# Fitting a nanobody to prostate and testis expressed protein 1

How can a binder cover exposed hydrophobic side chains while satisfying the charged groups beside them? That is the problem posed by this largely β-strand site on prostate and testis expressed protein 1 from Mustela. All structures and outcomes here are a model's predictions, plausible but untested by experiment.

Target sequence: MTDLVQCRMCHLQFPGERCSRGRGVCTATEDEGCVTGRIFKKDGTLWLTFMGCLENCANVDKIKWSVYLVTFRCCRVSDLCNENL

Starting nanobody: QVQLQESGGGLVQAGGSLRLSCAASGHTSRTNGFGWFRQAPGKEREFVGAISWSGRRTSYADSVKDRFTISRDNAKNTVYLEMNNLKPEDTAVYYCAASLFYFDGDGIDILYGYWGQGTQVTVSS

Predicted structure:
């Protein structure tokens, strides 16, 4: 039996709001995990959140991406584990 | 910092084929997706298709599905767009872009943090 887990998918979610675009579920394969990613402006304020299935998912803290800072949180323990990361 | 350089654009007759290349360089370790976009004169930039870092997941806009194929050469750090059965409506500047994350079927511009300069494709009738 393949070790698959379902993850919350949301393509775009603004702070304090429900998912604005792409709410759903994706199925993570053996080499994927569930991710919650957060993108911060350079002043430290949260700009947006996304969720999904990510290959070789690993936690990262405030790495630079373009003009932003990004944090990933990853899990694989249970279906939809990334919803409240 | 990721640098992207498109190449392979040009003039082609309707029904023809063309292959675009996008060479990526710089710090690509946090790039989890690549996308192709295009912009025709007087129109908004539109999503063409995307590919995950591994190449195992791809998605395409309905307007190019079954005619265009995105692939990736991991060894060369290059993404390709193979365009077949080209139509005059495909005339545009084509851009490649690097994204933090790959989403099936959704070309959210905001998530693409690095963009190439573009390459012109002109399809004559």
């Amino acid at each position: 039996m393949t070790d698959l887990v379902q993850c919350r998918m949301c393509h775009l979610q603004f702070p304090g709001e429900r998912c604005s675009r792409g709410r759903g579920v994706c199925t993570a394969t053996e080499d994927e995990g569930c991710v919650t990613g957060r993108i911060f402006k350079k002043d430290g304020t949260l700009w947006l959140t996304f969720m999904g299935c990510l290959e070789n998912c690993a936690n990262v803290d405030k790495i630079k991406w373009s003009v932003y800072l990004v944090t990933f949180r990853c899990c694989r323990v249970s279906d939809l584990c990334n919803e409240n990361l | 910092q990721v640098q992207l350089q498109e190449s392979g654009g040009g003039l082609v007759q309707a029904g023809g084929s063309l292959r675009l290349s996008c060479a990526a360089s710089g710090h690509t370790s946090r790039t989890n997706g690549f996308g192709w976009f295009r912009q025709a004169p007087g129109k908004e930039r539109e999503f063409v298709g995307a590919i995950s870092w591994s190449g195992r997941r791809t998605s395409y806009a309905d307007s190019v599905k079954d005619r265009f194929t995105i692939s990736r050469d991991n060894a060369k750090n290059t993404v390709y767009l193979e365009m077949n059965n080209l139509k005059p409506e495909d005339t545009a500047v084509y851009y490649c872009a690097a994204s933090l994350f790959y989403f099936d079927g959704d070309g959210i511009d905001i998530l693409y943090g690095y963009w190439g300069q573009g390459t012109q494709v002109t399809v004559s009738s």

Numbering runs sequentially along each chain, without an antibody scheme. Of the nanobody's three binding loops, CDR1 lies against target Val60, Ile63 and Trp65, while CDR2 meets the acidic Asp31, Glu32 and Glu55. CDR3 stretches from target His11 and Arg21 across Phe50 to Trp65.

Each step applies several swaps to the parent sequence, the best design so far, so its outcome belongs to the whole group.

## Step 1

Q: What do the CDR3 swaps L100I, F101N, D106L and L111Q do?

A: Predicted affinity falls sharply. Binder Phe101 covers target Val35, Phe50 and Gly52 through Leu54, whereas polar Asn101 keeps only Phe50. Ile100 loses target Ile39, and Leu106 forfeits the hydrogen bond to target His11 and salt bridge to Arg21. These losses probably outweigh Gln111's new bond to the target backbone.

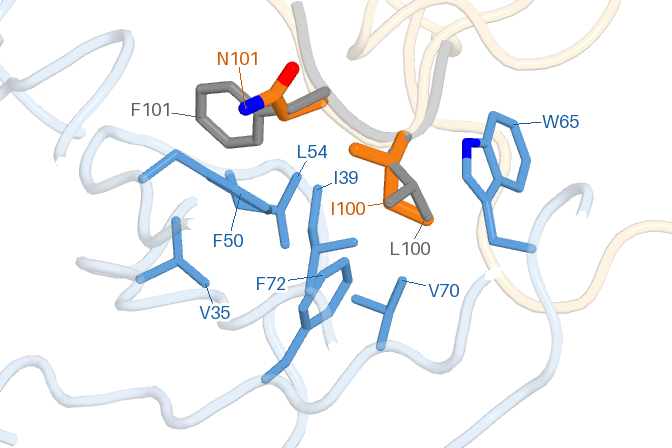
L100I and F101N near target Ile39, Phe50 and Trp65, with old side chains gray, new ones orange and target residues blue. Dashes in these pictures mark polar contacts in a single prediction; the text counts only contacts that most of the models share.

## Step 2

Q: How do R30K in CDR1 and L100M and F103W in CDR3 fare?

A: They are expected to reduce affinity. Lys30 loses arginine's contact with target Val60, and binder Thr31 leaves target Trp65. Met100 and Trp103 keep their predecessors' partners, so the visible loss lies in CDR1, though either could also fit less comfortably.

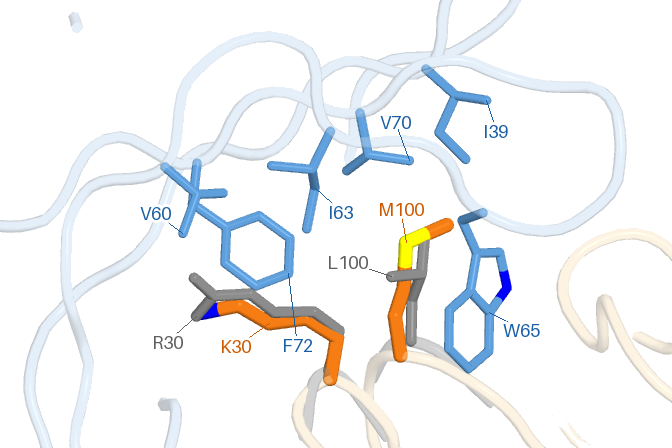
L100M and R30K beside target Ile39, Val60, Ile63 and Trp65.

## Step 3

Q: What follows from L100N and D106K in CDR3?

A: Predicted affinity falls. Asn100 brings an amide among hydrophobic groups and loses target Ile39. Lys106 gives up aspartate's bonds to target His11 and Arg21, and its positive charge is probably unwelcome beside that arginine.

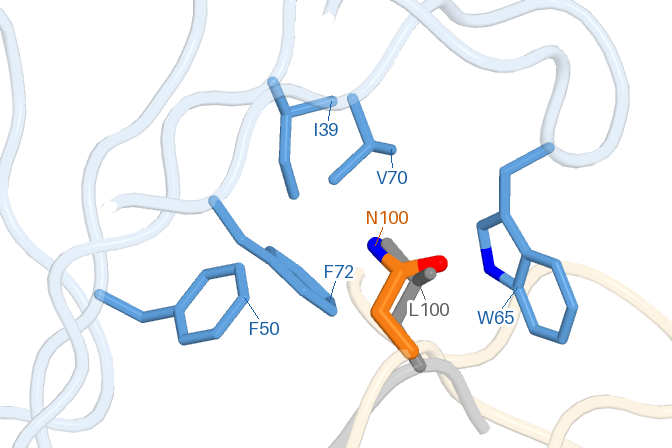
L100N among target Ile39, Phe50, Trp65, Val70 and Phe72.

## Step 4

Q: What happens when R30L in CDR1 joins G105S, I108V and I110E in CDR3?

A: Predicted affinity is essentially unchanged, and the parent sequence stays. Leu30 covers the same target patch as arginine, Glu110 still rests on target Trp47, and Ser105 has no lasting contact. Val108 only grazes the surface and binder Asp106 loses target His11, perhaps offset by a new backbone hydrogen bond from binder Gly107 to target Arg21.

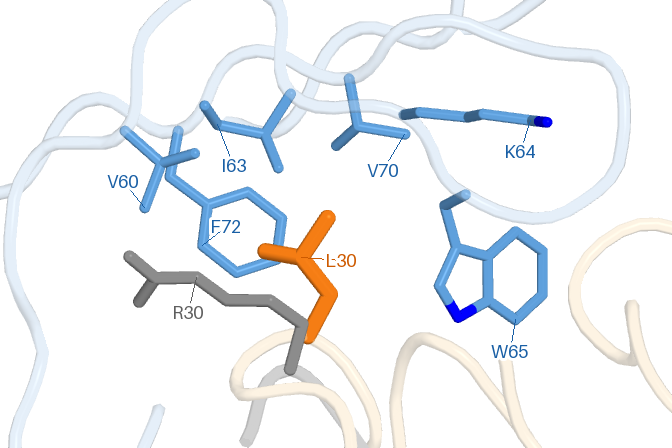
R30L beside target Val60, Ile63 and Trp65.

## Step 5

Q: What is the effect of S54H in CDR2 with S99Y and D106Y in CDR3?

A: A large drop in affinity is predicted. The binder cannot be placed reliably, so no new contacts explain it. In the parent sequence, Ser54 bonds to target Glu55 and Asp106 to target His11 and Arg21; bulky rings may disrupt both sites.

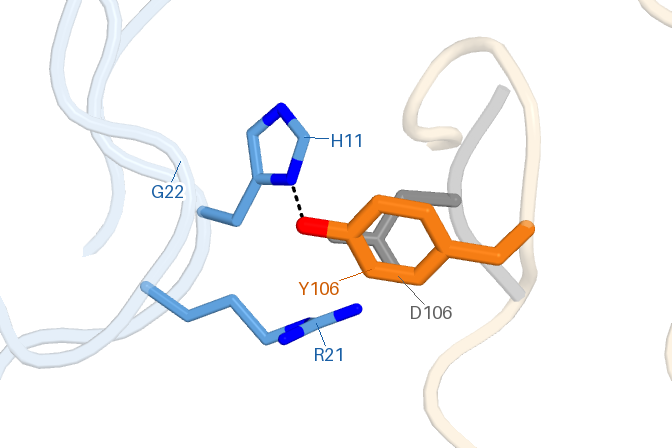
D106Y near target His11, Arg21 and Gly22.

## Step 6

Q: How does R30L fare alongside F101I, G105R and I108V in CDR3?

A: Predicted affinity rises sharply, and this becomes the parent sequence. Leu30 keeps target Val60, Ile63 and Trp65 and adds Phe72, plausibly suiting this hydrophobic patch better than a charged side chain. Ile101 retains only target Phe50 and Gly52, but binder Phe103 gains target Met9 and Met51, and binder Leu111 gains Phe50. Arg105 merely brushes target Met9, while Val108 keeps isoleucine's partners.

The smaller residue at 101 may let CDR3 settle differently. R30L and I108V also appear in the neutral step 4, so the accompanying swaps seem to matter.

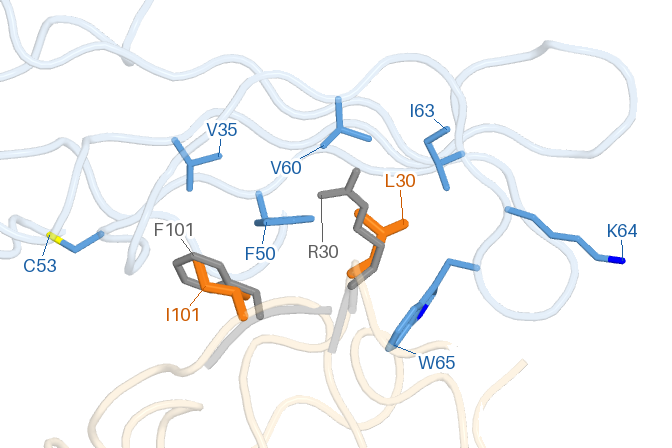
F101I and R30L with target Val35, Phe50, Val60, Ile63 and Trp65.

## Step 7

Q: What comes of S54R in CDR2 and Y114E in CDR3?

A: The pair is expected to reduce affinity. Arg54 keeps its backbone hydrogen bond to target Glu55 but lacks the one from serine's hydroxyl. Tyr114 lies against target Trp65 and Ser66 and bonds to the latter's backbone, whereas Glu114 hardly reaches Trp65. Either loss could contribute.

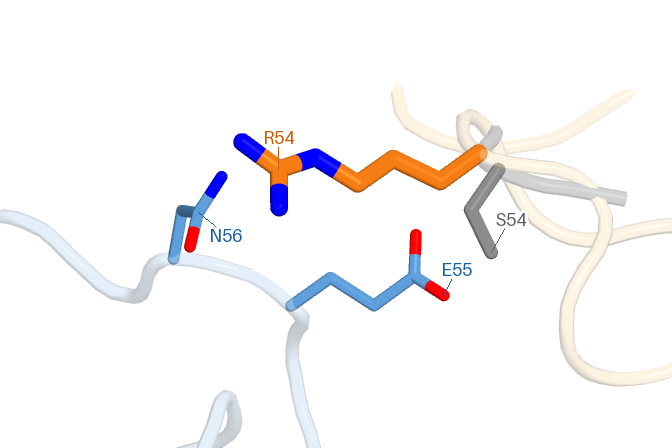
S54R beside target Glu55 and Asn56.

## Step 8

Q: What do L30F in CDR1 and L111Y and G113W in CDR3 do?

A: Predicted affinity falls steeply. Tyr111 adds target Ile39 and a bond to the His11 backbone, and Trp113 reaches target Trp47 and Tyr68. However, Phe30 loses target Trp65 and Phe72, and binder Arg56 loses its salt bridge to target Glu55. The rings may make their contacts by displacing others.

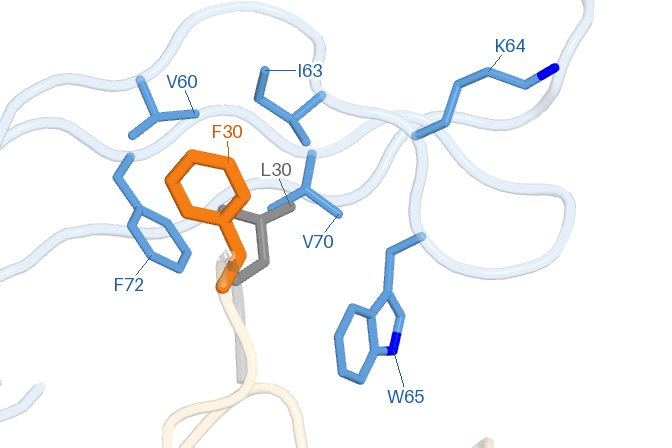
L30F near target Val60, Ile63, Trp65 and Phe72.

## Step 9

Q: How does the design respond to L100Q, G107A and G113H in CDR3?

A: These swaps are expected to reduce affinity greatly. Polar Gln100 loses target Ile39 and Val70, and Ala107 lacks glycine's backbone bond to target Arg21. His113 gains a hydrogen bond to target Trp65, but binder Phe103 leaves target Met9 and Met51. Poorer hydrophobic packing is a likely cause.

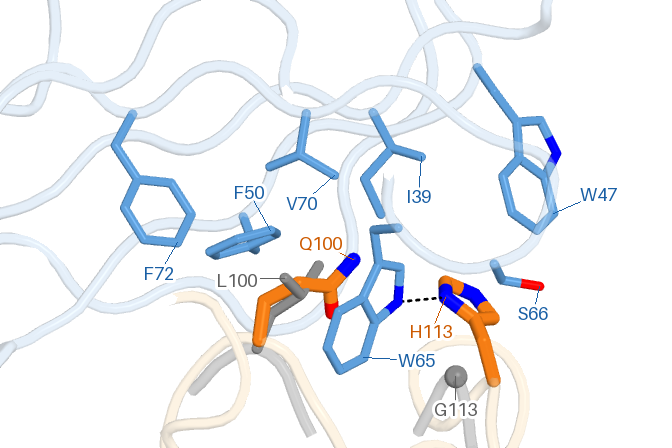
L100Q and G113H with target Ile39, Trp65, Ser66 and Val70.

## Step 10

Q: What follows from T28N and G33A in CDR1?

A: Predicted affinity rises, and both swaps enter the parent sequence. Thr28 has no stable partner, whereas Asn28 hydrogen-bonds to the backbone of target Lys64 and rests against Trp65. That amide is the likelier explanation, although Ala33, which makes no lasting target contact, could help by stiffening the loop.

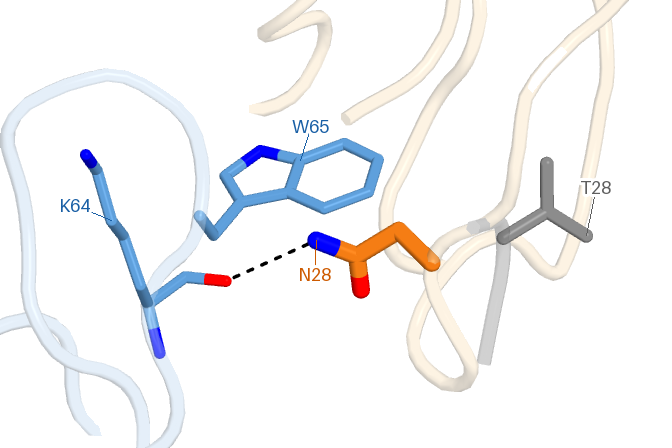
T28N beside target Lys64 and Trp65.

## Step 11

Q: What happens with L30F, N32Y, S54G and F103V, spread across all three loops?

A: Expected affinity drops sharply. Phe30 loses target Trp65 and Val70, and Tyr32 trades target Leu54 for Trp65, which binder Asn28 and Thr31 both leave. Gly54 has no hydroxyl for target Glu55, and Val103 keeps only target His11. The design probably crowds CDR1 while leaving gaps elsewhere.

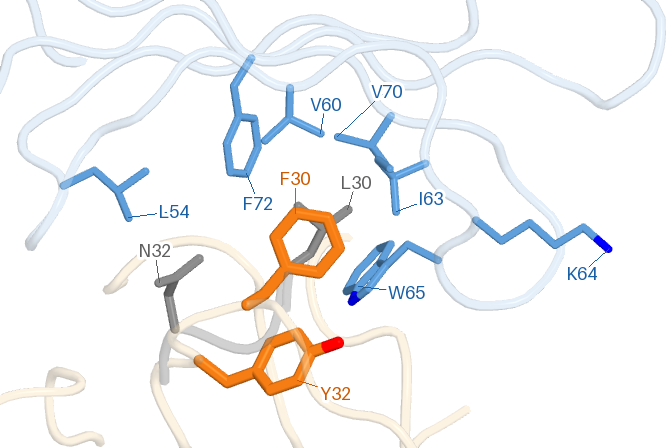
L30F and N32Y near target Leu54, Val60, Trp65 and Val70.

## Step 12

Q: How do L30D in CDR1 and S52H in CDR2 fare?

A: They are expected to reduce affinity substantially. Asp30 loses target Val60, Val70 and Phe72, and burying its charge is probably costly. His52 bonds to target Glu55 as serine does, but binder Ser54 loses its backbone bond there. Binder Asn28 also disengages.

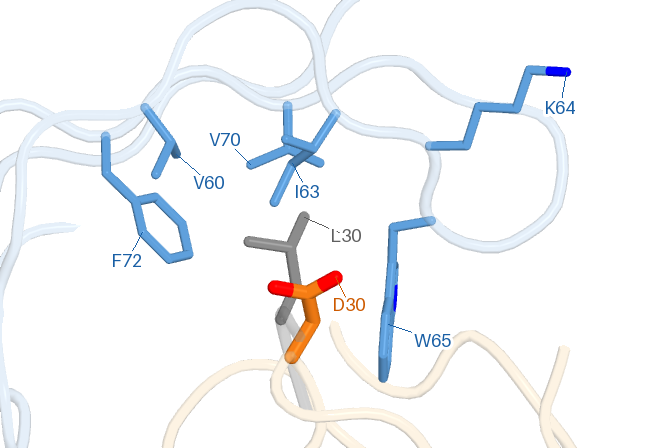
L30D among target Val60, Ile63, Trp65, Val70 and Phe72.

## Step 13

Q: What is the effect of L30F in CDR1 with F103W in CDR3?

A: Predicted affinity falls a long way. Both side chains grow yet reach less: Phe30 loses target Val70, and Trp103 loses target Met51. Binder Asn28 also loses its bond to target Lys64. Poor shape matching is plausible, but these modest changes do not fully explain so large a fall.

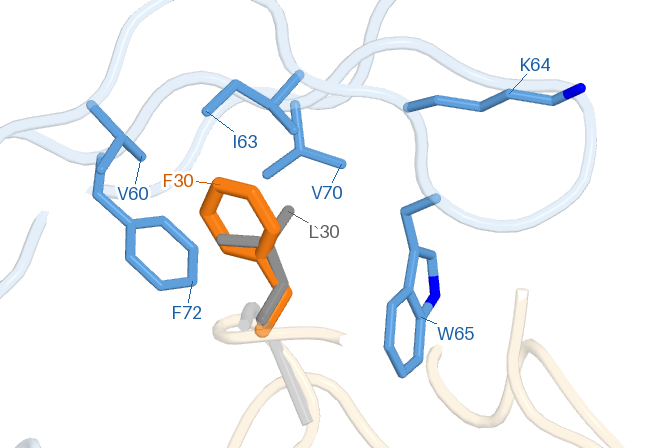
L30F beside target Ile63, Lys64, Trp65 and Val70.

## Step 14

Q: What do L100F and Y114G in CDR3 do?

A: A steep fall in affinity is predicted. Phe100 keeps all of leucine's partners, but Gly114 abandons target Trp65 and Ser66, and binder Asn28 loses its hold too. Removing the tyrosine is the clearest suspect, though the larger ring at 100 may also push on CDR1.

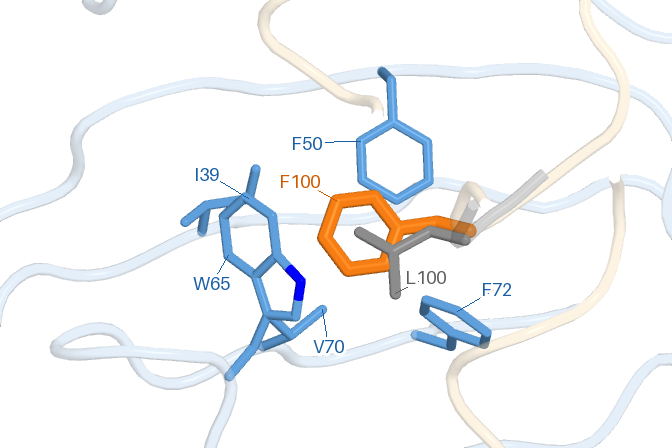
L100F among target Ile39, Phe50, Trp65, Val70 and Phe72.

## Step 15

Q: What comes of R57H in CDR2 with L100Y and D106S in CDR3?

A: Together they are expected to reduce affinity greatly. His57 replaces a salt bridge to target Glu32 with a hydrogen bond and loses the Thr27 backbone. Tyr100 loses target Val70 and Phe72, while Ser106 bonds to neither target His11 nor Arg21. Charge pairing and packing both appear to suffer.

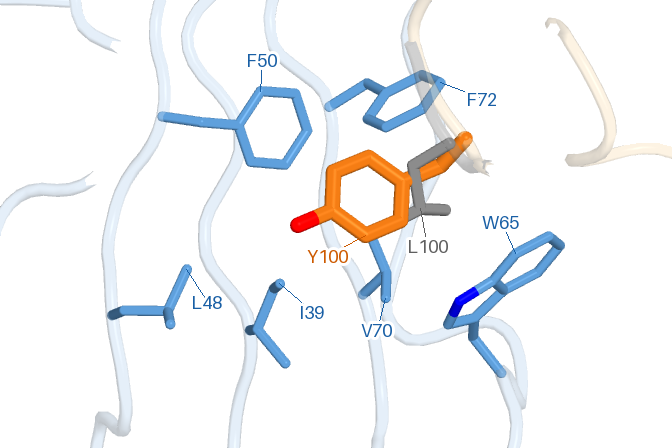
L100Y near target Ile39, Phe50, Trp65, Val70 and Phe72.

## Step 16

Q: How does the design respond to T31V in CDR1 with D109E and I110E in CDR3?

A: The swaps are expected to enhance affinity and join the parent sequence. Val31 touches target Trp65 as threonine does, Glu110 keeps target Leu12, Trp47 and Leu48, and position 109 still has no stable partner. These unchanged contacts do not explain the gain, though replacing a hydroxyl with a methyl beside Trp65 might help.

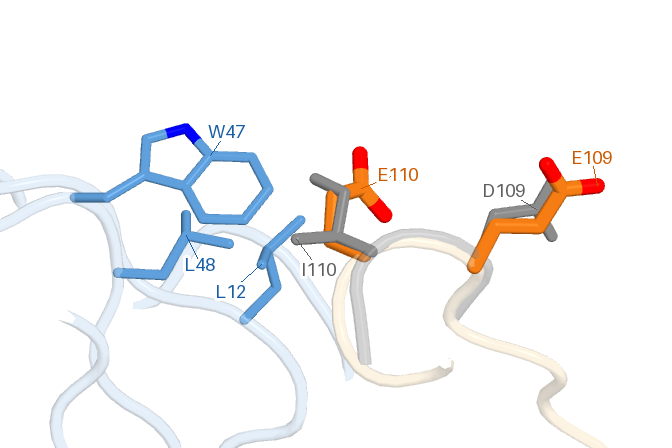
I110E and D109E with target Leu12, Trp47 and Leu48.

## Step 17

Q: What follows from D106Y, E110A and L111Y in CDR3?

A: Predicted affinity falls, so the parent sequence stays. Tyr106 touches target Arg21 but loses the salt bridge and the His11 bond, and Ala110 keeps only target Trp47. Tyr111 packs more widely and hydrogen-bonds to target His11 and Trp65, apparently without making up for those losses.

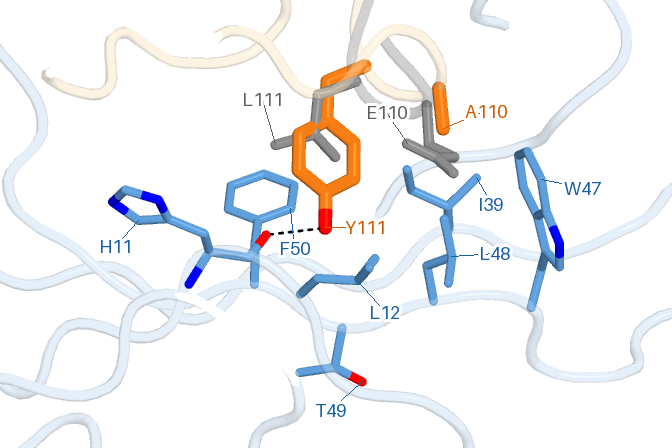
L111Y and E110A near target His11, Leu12, Trp47, Leu48 and Phe50.

## What this target wants

The best design comes from step 16, with predicted affinity far above the start. It carries T28N, R30L, T31V, G33A, F101I, G105R, I108V, D109E and I110E.

Final sequence: QVQLQESGGGLVQAGGSLRLSCAASGHNSLVNAFGWFRQAPGKEREFVGAISWSGRRTSYADSVKDRFTISRDNAKNTVYLEMNNLKPEDTAVYYCAASLIYFDRDGVEELYGYWGQGTQVTVSS

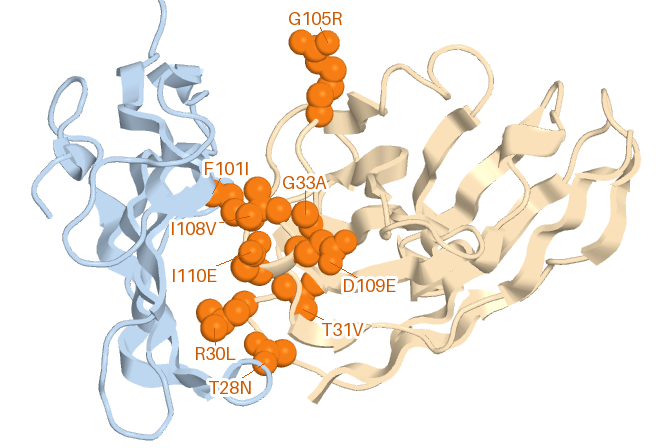
The final complex, with the target pale blue, the binder pale orange and side chains that differ from the start as orange spheres.

The predictions favor medium-sized aliphatic side chains at the center. Binder Leu30 and Leu100 share target Trp65, Val70 and Phe72, while binder Ile101 and Leu111 join the ring of Phe103 around target Phe50.

At the rim, they favor matched polar partners. Binder Asn28 and Tyr114 bond to the target backbone on either side of Trp65, and binder Ser54 offers a small hydroxyl to target Glu55. Binder Arg56 and Arg57 pair with target Glu55 and Glu32, and binder Asp106 with target His11 and Arg21. Glutamate is accommodated at binder position 110, beside target Trp47.

Although no swap is tested alone, the predictions argue against phenylalanine or aspartate at binder position 30, replacing Leu100, resizing Phe103, or removing the Asp106 charge or Tyr114 ring. They favor keeping the central packing and rim bonds together over adding bulky rings for extra contact.